# Variants of a nanobody against a bacterial carbonic anhydrase

Target, bacterial carbonic anhydrase: MSHICQALVFRCIDFRLRPGERSDLLAGVGYPGDSYDLVSLAGSAKDILSDQPGEVAMIKKQISISLRLHQIKEVIILLHDNCGAYAIADAEAERQKQVADLAKIKEIINQEFPSLGVKSFIIQGTATGNLSLVPIS

Starting nanobody (numbered sequentially along the chain): QWQLVESGGGLVQAGGSLRLSCTASGFTEPPNGMGWYRQTAGNEREWVAFIRDDGITNYADSVKGRFTISRDNAKNTVYLQMNSLKPEDTAVYYCAAGVETSYVIKLYWGQGTPVTVSS

Modelled complex:
């Protein structure tokens, strides 16, 4: 059998997100267990917006590898509330910044990888451990 | 009130087959996907198989080639055909449904149906 999976997921390194693994957080959007490639970085895929060309290239390289080796059809970007990489105390301001960033990330990926779909979510409940996904269109 | 109703569990000898079913009802929104997990005593639930609302299926490596998940959309029912059963497949099998409510997505669980595979 070929090594095919449908998605590459970007997620933050934050250890408070670990309960989402036990509850299989992505199963609700059709990606249970080990059915996807995973990149875990501080700020998820945020570095695709970096002013450092090497950081941008690193994110794009991961996408191209998953596309070539596993024939992925979409990229999933998970940000989370109460995120140290954003360092914004006001929850509404953090969310507005994250929504704006997700739109920019999606535009870059759509332009560079036009064959891929992009889905975006914000994980909420980081501080309590009661994690859920909020879809961001 | 939502329900996930499982059936089809039981005792079977190694090499045998069982078919599990799970019917979803009472959800405000139709499930985006449904699947099966299993759990042995002292361990966390382990994913087994999942079917998305677009028909794409995924299987854990330990069951690939032996288990087949299918769906009857008209009945909101998923089936797990379990062939070539091994003693290692002994577990409580839980139905799960991914549901998008207002603006959040959650995974919901059935009560579980026990499967015992004797050697």
């Amino acid at each position: 059998m070929s090594h095919i999976c449908q998605a590459l997921v970007f997620r933050c390194i934050d250890f408070r997100l670990r309960p989402g693994e036990r509850s299989d957080l992505l199963a609700g959007v059709g990606y249970p267990g080990d059915s996807y490639d995973l990149v875990s970085l501080a700020g998820s895929a945020k570095d695709i917006l970096s002013d450092q060309p090497g950081e941008v290239a690193m994110i794009k390289k991961q996408i191209s590898i998953s596309l070539r080796l596993h024939q992925i059809k979409e990229v999933i970007i998970l940000l989370h509330d109460n995120c140290g990489a954003y360092a914004i105390a006001d929850a509404e301001a953090e969310r507005q910044k994250q929504v704006a960033d997700l739109a920019k990330i999606k535009e870059i990926i759509n332009q560079e990888f036009p064959s891929l779909g992009v889905k975006s979510f914000i994980i909420q409940g980081t501080a309590t451990g009661n994690l859920s996904l909020v879809p961001i269109s | 009130q939502w329900q996930l109703v499982e059936s089809g569990g039981g005792l079977v000898q190694a090499g045998g087959s069982l078919r599990l079913s799970c019917t979803a009802s009472g959800f405000t929104e139709p499930p985006n996907g449904m699947g099966w997990y299993r759990q042995t005593a002292g361990n966390e639930r382990e994913w087994v198989a999942f079917i998305r609302d677009d028909g794409i299926t995924n299987y854990a490596d330990s069951v690939k080639g032996r288990f087949t998940i299918s769906r009857d959309n008209a009945k909101n029912t998923v089936y797990l055909q379990m062939n070539s059963l091994k003693p290692e497949d002994t577990a409580v099998y839980y139905c799960a449904a991914g549901v998008e409510t207002s603006y959040v997505i959650k995974l919901y669980w059935g009560q579980g149906t026990p499967v015992t595979v004797s050697s």

Every structure and every effect on binding reported here was computed, and none was measured.

## Step 1: Glutamate 100 to valine

Glu100, in the binder's CDR3, only grazed target Pro135. With valine in its place, the binder's predicted hold on the target was essentially unchanged, and the starting design remained the template, the best design so far. Val100 could not be placed reliably, so its contacts offered no explanation.

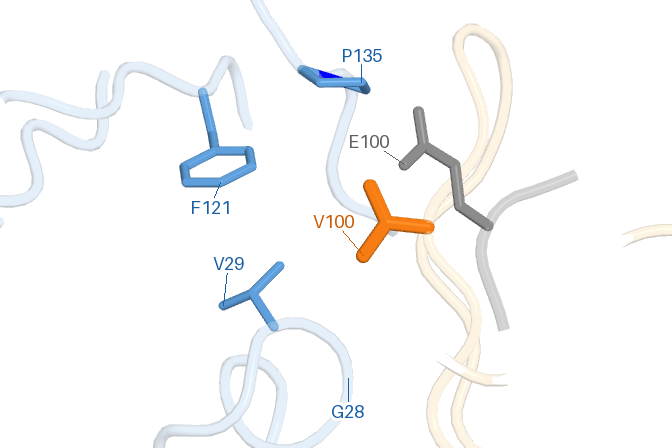
Glutamate 100 to valine, overlaid on the template's pose, with the old side chain gray, the new one orange, and target Gly28, Val29, Phe121 and Pro135 blue. Only one of the repeated predictions is pictured each time, with dashes for its possible hydrogen bonds; the text counts only contacts that most of the models share.

## Step 2: Tyrosine 103 to glycine

Tyr103, also in CDR3, made marginal contact with target strand residues Leu133, Val134 and Pro135. As a variant of the template, the glycine design was a stronger predicted binder, and it became the new template. Gly103 brushed the same residues. The ring appeared dispensable, but the contacts did not show why removing it helped.

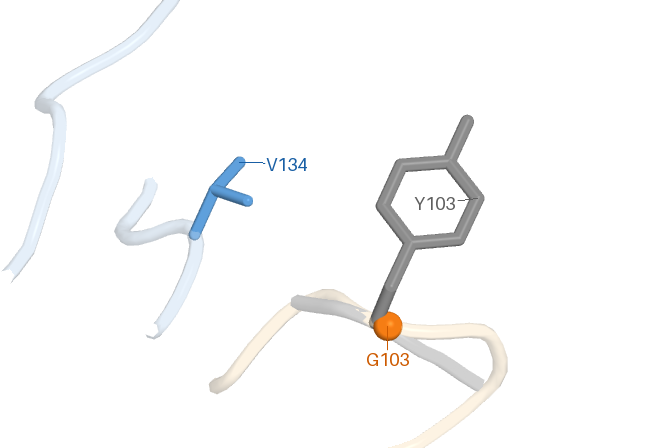
Tyrosine 103 to glycine, with target Val134.

## Step 3: Asparagine 32 to leucine

Asn32, in CDR1, hydrogen-bonded to the backbone of target Gly28. Given leucine here, the binder was expected to bind the target better, and the change was carried forward.

Leu32 only skimmed target Gly28 and Val29. Elsewhere, binder Asn58 gained a hydrogen bond to the backbone of target Gly30, while binder Tyr37 lost its packing against target Asp24. A nonpolar side chain may have suited this stretch of loop, though such light contact left the cause uncertain.

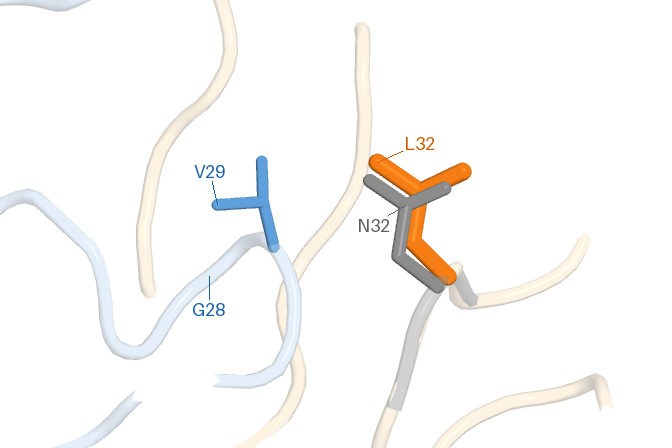
Asparagine 32 to leucine, with target Gly28 and Val29.

## Step 4: Glycine 103 to valine

Gly103 of CDR3 lay at the fringe of target Leu133, Val134 and Pro135. In a word, the prediction for valine was "worse", so the template kept glycine. Val103 grazed target Val134 and Pro135, and neighbouring binder Val104 now rested against target Ser132 and Leu133. These contacts did not account for the loss; possibly a β-branched residue constrained the loop unfavorably.

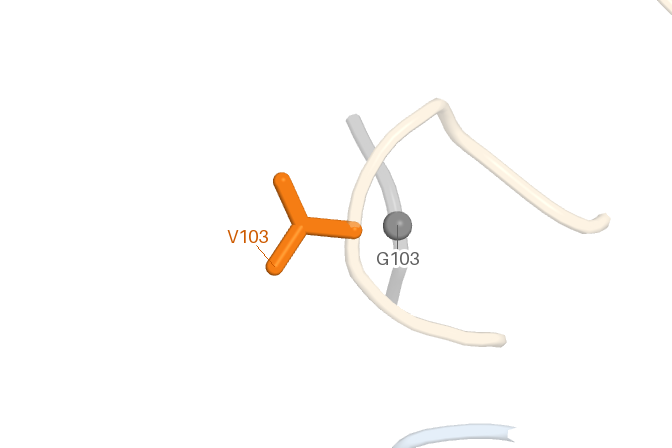
Glycine 103 to valine, with no target residue near enough to be drawn.

## Step 5: Isoleucine 105 to arginine

Ile105, in CDR3, sat against target Gly28, Val29, Phe121 and Pro135, and its backbone hydrogen-bonded to that of target Leu133. The arginine mutant was predicted to be strongly affinity-reducing and was dropped. No dependable pose emerged for Arg105. A long, charged side chain was probably a poor match for this nonpolar patch, where it would have to shed water with little in return.

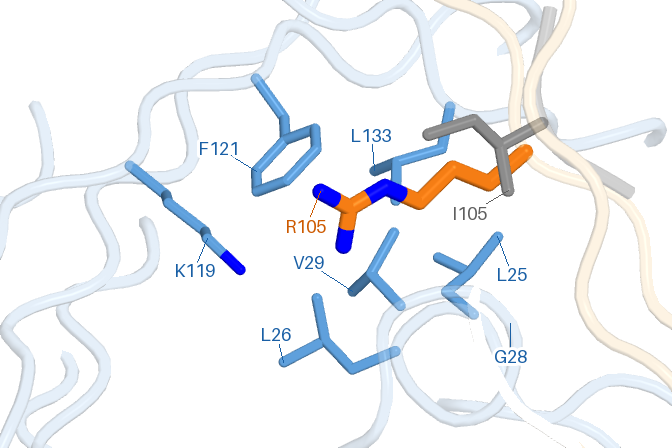
Isoleucine 105 to arginine, overlaid on the template's pose, with target residues including Gly28, Val29, Lys119, Phe121 and Leu133.

## Step 6: Glycine 33 to alanine

Gly33, in CDR1, scarcely reached target Gly28. With alanine there, the binder's modelled hold on the target tightened greatly, and the change joined Gly103 and Leu32 in the template. Ala33 packed against target Val29. The added methyl group likely filled a small gap beside that nonpolar side chain, and it may also have steadied the backbone of CDR1.

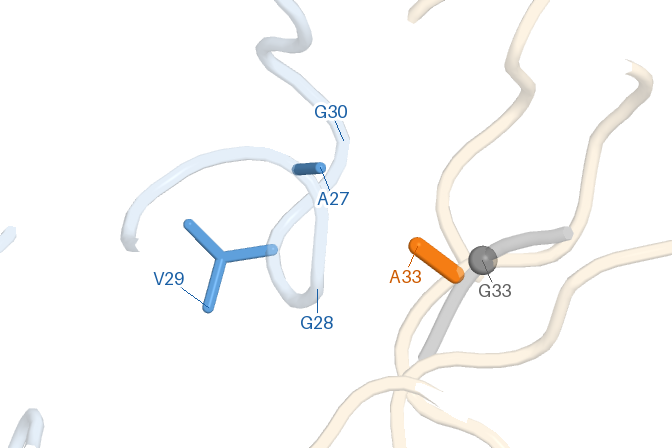
Glycine 33 to alanine, with target Ala27, Gly28, Val29 and Gly30.

## Step 7: Phenylalanine 50 to glutamine

The ring of Phe50, in CDR2, lay against target Ala27, Gly30 and Pro32. The glutamine variant was a far weaker predicted binder than the template and was set aside.

Gln50 still met target Gly30 and Pro32, and it hydrogen-bonded to the backbone of target Ala27. Binder Arg52 also gained a hydrogen bond to target Tyr31. However, binder Ala33 and Arg52 both lost their packing with target Val29, and binder Trp47 lost its hydrogen bond to target Asp34. The new polar contacts apparently could not replace a ring that helped seat the surrounding interface.

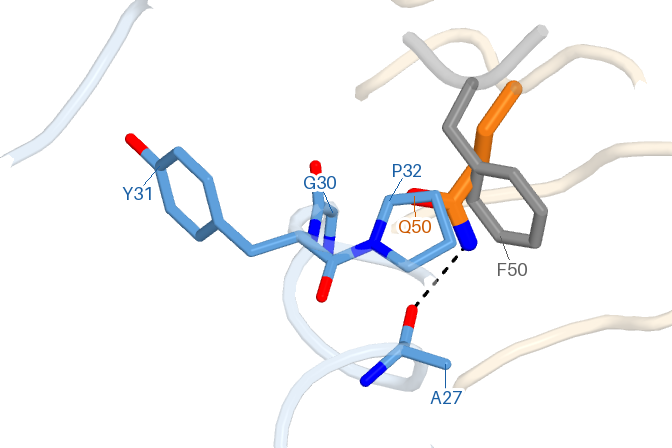
Phenylalanine 50 to glutamine, with target Ala27, Gly30, Tyr31 and Pro32.

## Step 8: Asparagine 58 to serine

Asn58, in CDR2, hydrogen-bonded to the backbone of target Gly30 and leaned on target Tyr31 and Ser35. Given serine, the binder was expected to bind about as well as before, and the template stood.

Ser58 touched target Pro32 instead, while binder Arg52 exchanged its packing with target Val29 for a hydrogen bond to target Tyr31. Either the gains offset the losses, or the asparagine's contacts had contributed little.

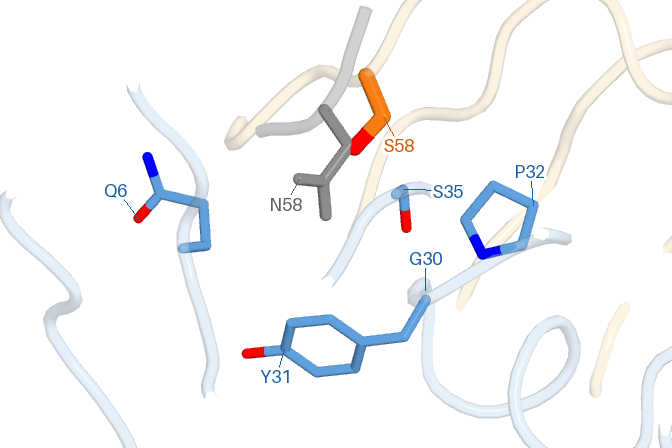
Asparagine 58 to serine, with target Gln6, Gly30, Tyr31, Pro32 and Ser35.

## Step 9: Alanine 33 to tryptophan

Ala33 of CDR1 rested against target Val29. Summed up briefly, the computed verdict on tryptophan was "far worse", and alanine stayed. The position of Trp33 could not be settled with confidence. The likeliest reading was that a space suited to a methyl group could not take an indole ring.

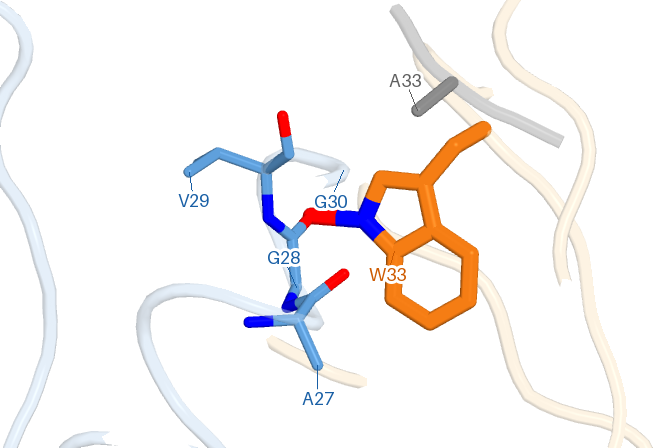
Alanine 33 to tryptophan, with target Ala27, Gly28, Val29 and Gly30.

## Step 10: Isoleucine 56 to valine

Ile56, in CDR2, contacted target Gln6 and Tyr31. The prediction classed the valine mutant as roughly affinity-neutral, and the template retained isoleucine. Val56, shorter by one carbon, kept the contact with target Gln6 but not with Tyr31, which suggested that the latter contact mattered little.

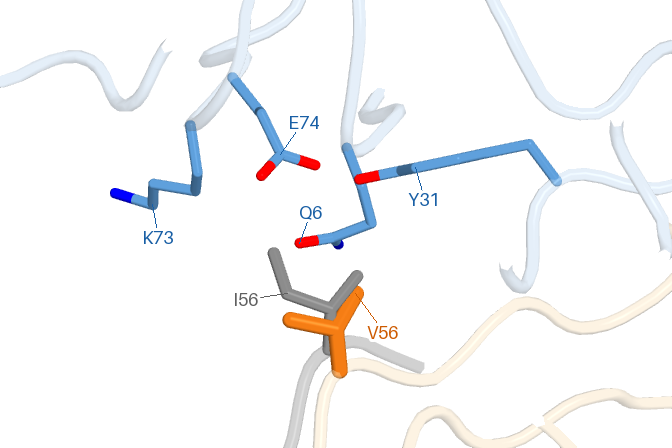
Isoleucine 56 to valine, with target Gln6, Tyr31, Lys73 and Glu74.

## Step 11: Phenylalanine 50 to tyrosine

Phe50 of CDR2 covered target Ala27, Gly30 and Pro32. With tyrosine, the binder's predicted hold loosened, and the change was not kept.

Tyr50 stayed on target Ala27 and Pro32 but lost Gly30, while binder Arg52 gained both packing and a hydrogen bond with target Tyr31. The added hydroxyl may have shifted the ring away from the loop backbone, or been costly to bury there.

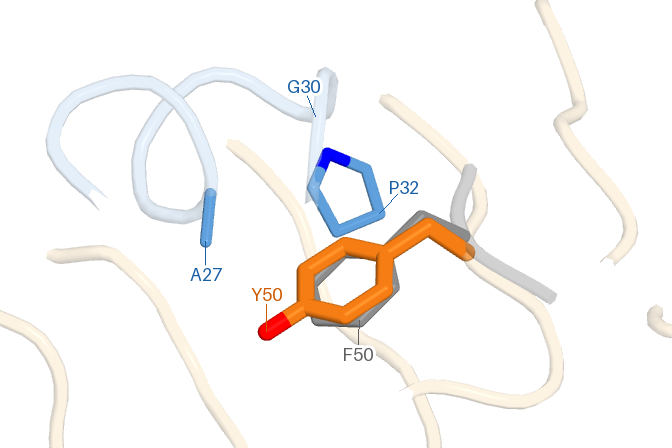
Phenylalanine 50 to tyrosine, with target Ala27, Gly30 and Pro32.

## Step 12: Glycine 103 to tryptophan

Gly103 of CDR3 had only glancing contact with target Leu133, Val134 and Pro135. The tryptophan variant was modelled as about equally effective a binder, so glycine remained. Trp103 touched the same residues just as faintly. Tolerance of so large a side chain argued that bulk alone had not been the drawback of tyrosine or valine.

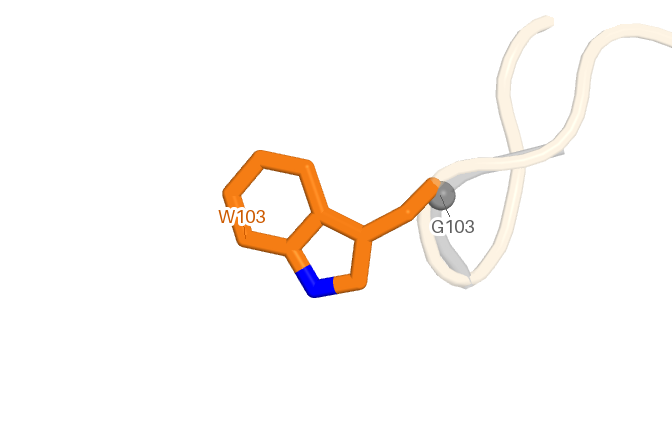
Glycine 103 to tryptophan, with no target residue near enough to be drawn.

## Step 13: Alanine 33 to leucine

In the template, Ala33 of CDR1 sat against target Val29. Given leucine, the binder was expected to bind the target much worse, and the change was discarded. Leu33 had no trustworthy placement. As with tryptophan, crowding was the probable cause, since being nonpolar would not help a side chain that did not fit.

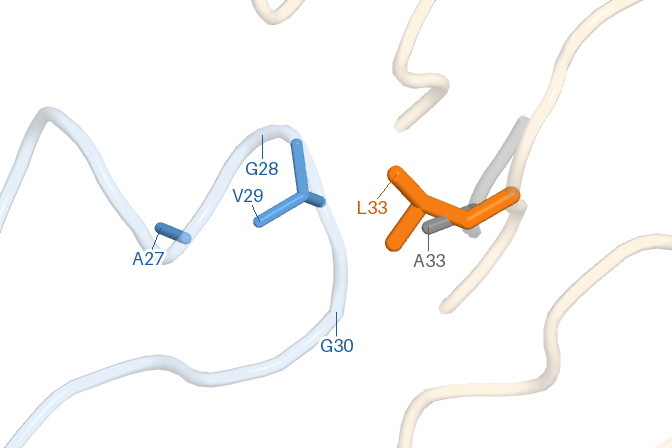
Alanine 33 to leucine, with target Ala27, Gly28, Val29 and Gly30.

## Step 14: Isoleucine 56 to phenylalanine

Ile56 of CDR2 lay against target Gln6 and Tyr31. The one word for the predicted effect of phenylalanine was "neutral", and the template was left alone.

Phe56 kept only the contact with target Gln6. In the binder's framework, Tyr37 gained packing with target Asp24, and Trp47 with target Gly33. Together with the valine result, this suggested that position 56 accepted nonpolar side chains of quite different sizes.

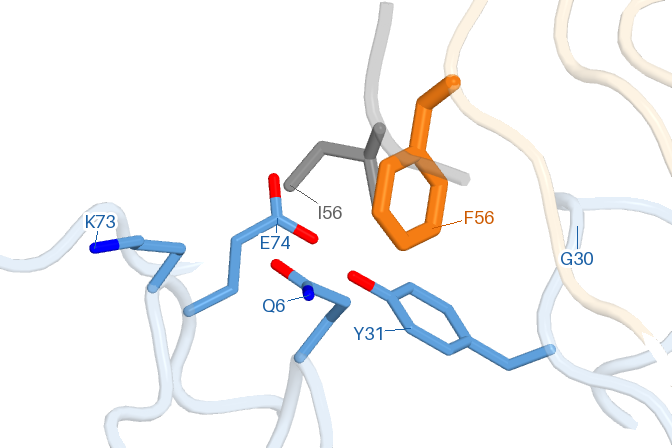
Isoleucine 56 to phenylalanine, with target Gln6, Gly30, Tyr31, Lys73 and Glu74.

## Step 15: Isoleucine 105 to tryptophan

Ile105 of CDR3 nestled among target Gly28, Val29, Phe121 and Pro135, with a backbone hydrogen bond to target Leu133. The tryptophan mutant was computed to be affinity-reducing and was not adopted.

Trp105 preserved the hydrogen bond and packed against target Val29, Phe121, Leu133 and Pro135, but no longer Gly28. Binder Leu32 gained packing with target Val29, and binder Val104 with target Leu133. Binder Arg52 went from packing against target Val29 to hydrogen-bonding with its backbone. The indole seemed to suit this patch better than arginine had, yet to fit it less well than isoleucine.

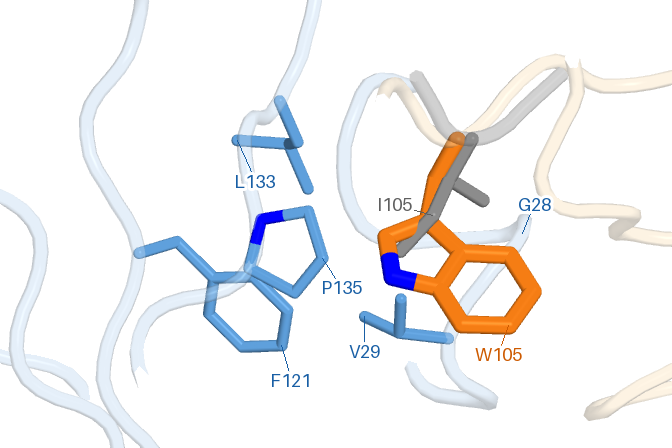
Isoleucine 105 to tryptophan, with target Gly28, Val29, Phe121, Leu133 and Pro135.

## Step 16: Alanine 33 to proline

Ala33 of CDR1 met the target at Val29. With proline, the binder's modelled hold loosened, and the template kept alanine.

Pro33 pressed against both Gly28 and Val29 of the target. Binder Trp47 gained contact with target Gly33, and binder Arg52 left target Val29 to pack and hydrogen-bond with target Tyr31. Proline was apparently compact enough to fit, but its rigid ring and missing backbone NH may have strained the binder locally.

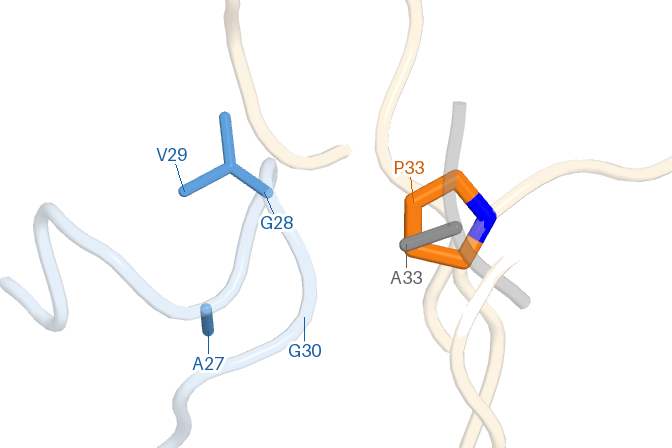
Alanine 33 to proline, with target Ala27, Gly28, Val29 and Gly30.

## The best design and what the predictions favored

Best design overall: QWQLVESGGGLVQAGGSLRLSCTASGFTEPPLAMGWYRQTAGNEREWVAFIRDDGITNYADSVKGRFTISRDNAKNTVYLQMNSLKPEDTAVYYCAAGVETSGVIKLYWGQGTPVTVSS

It carried tyrosine 103 to glycine, asparagine 32 to leucine and glycine 33 to alanine. It was predicted to bind far better than the start, with a confidently modelled interface.

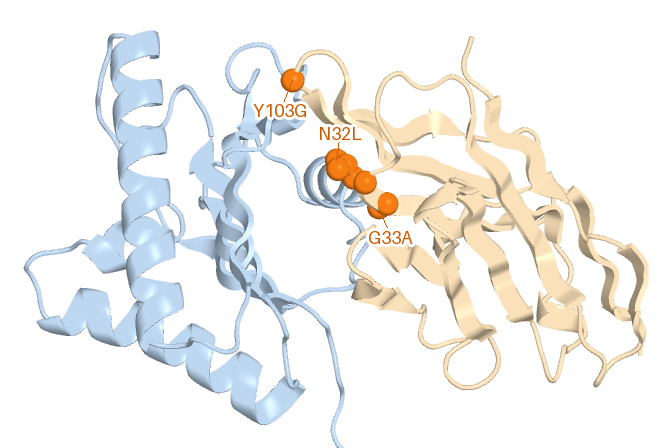
The whole final complex, with the target pale blue, the binder pale orange, and the side chains that differ from the start as orange spheres.

The predictions favored close-fitting nonpolar side chains against the target's Ala27 to Pro32 stretch and the nearby strand residues Phe121, Leu133 and Pro135. Binder Trp47, Arg52 and Leu107 also contacted the target, Arg52 through a salt bridge with target Glu74 despite the like charge of target Lys119 close by, but these three were never varied.

Binder positions 56, 58 and 100 tolerated the changes tried. Leucine was favored over asparagine at 32, and glycine or tryptophan over tyrosine or valine at 103, for reasons the contacts left open.

Among the binder positions tested, 33, 50 and 105 appeared to carry the interface. At 33 the predictions favored the small methyl group of alanine over glycine and proline, and strongly disfavored the bulk of leucine and tryptophan. At 50 they favored the plain aromatic ring of phenylalanine, penalizing an added hydroxyl and, far more, a polar amide. At 105 they favored the aliphatic isoleucine, and argued against the larger tryptophan and especially the charged arginine.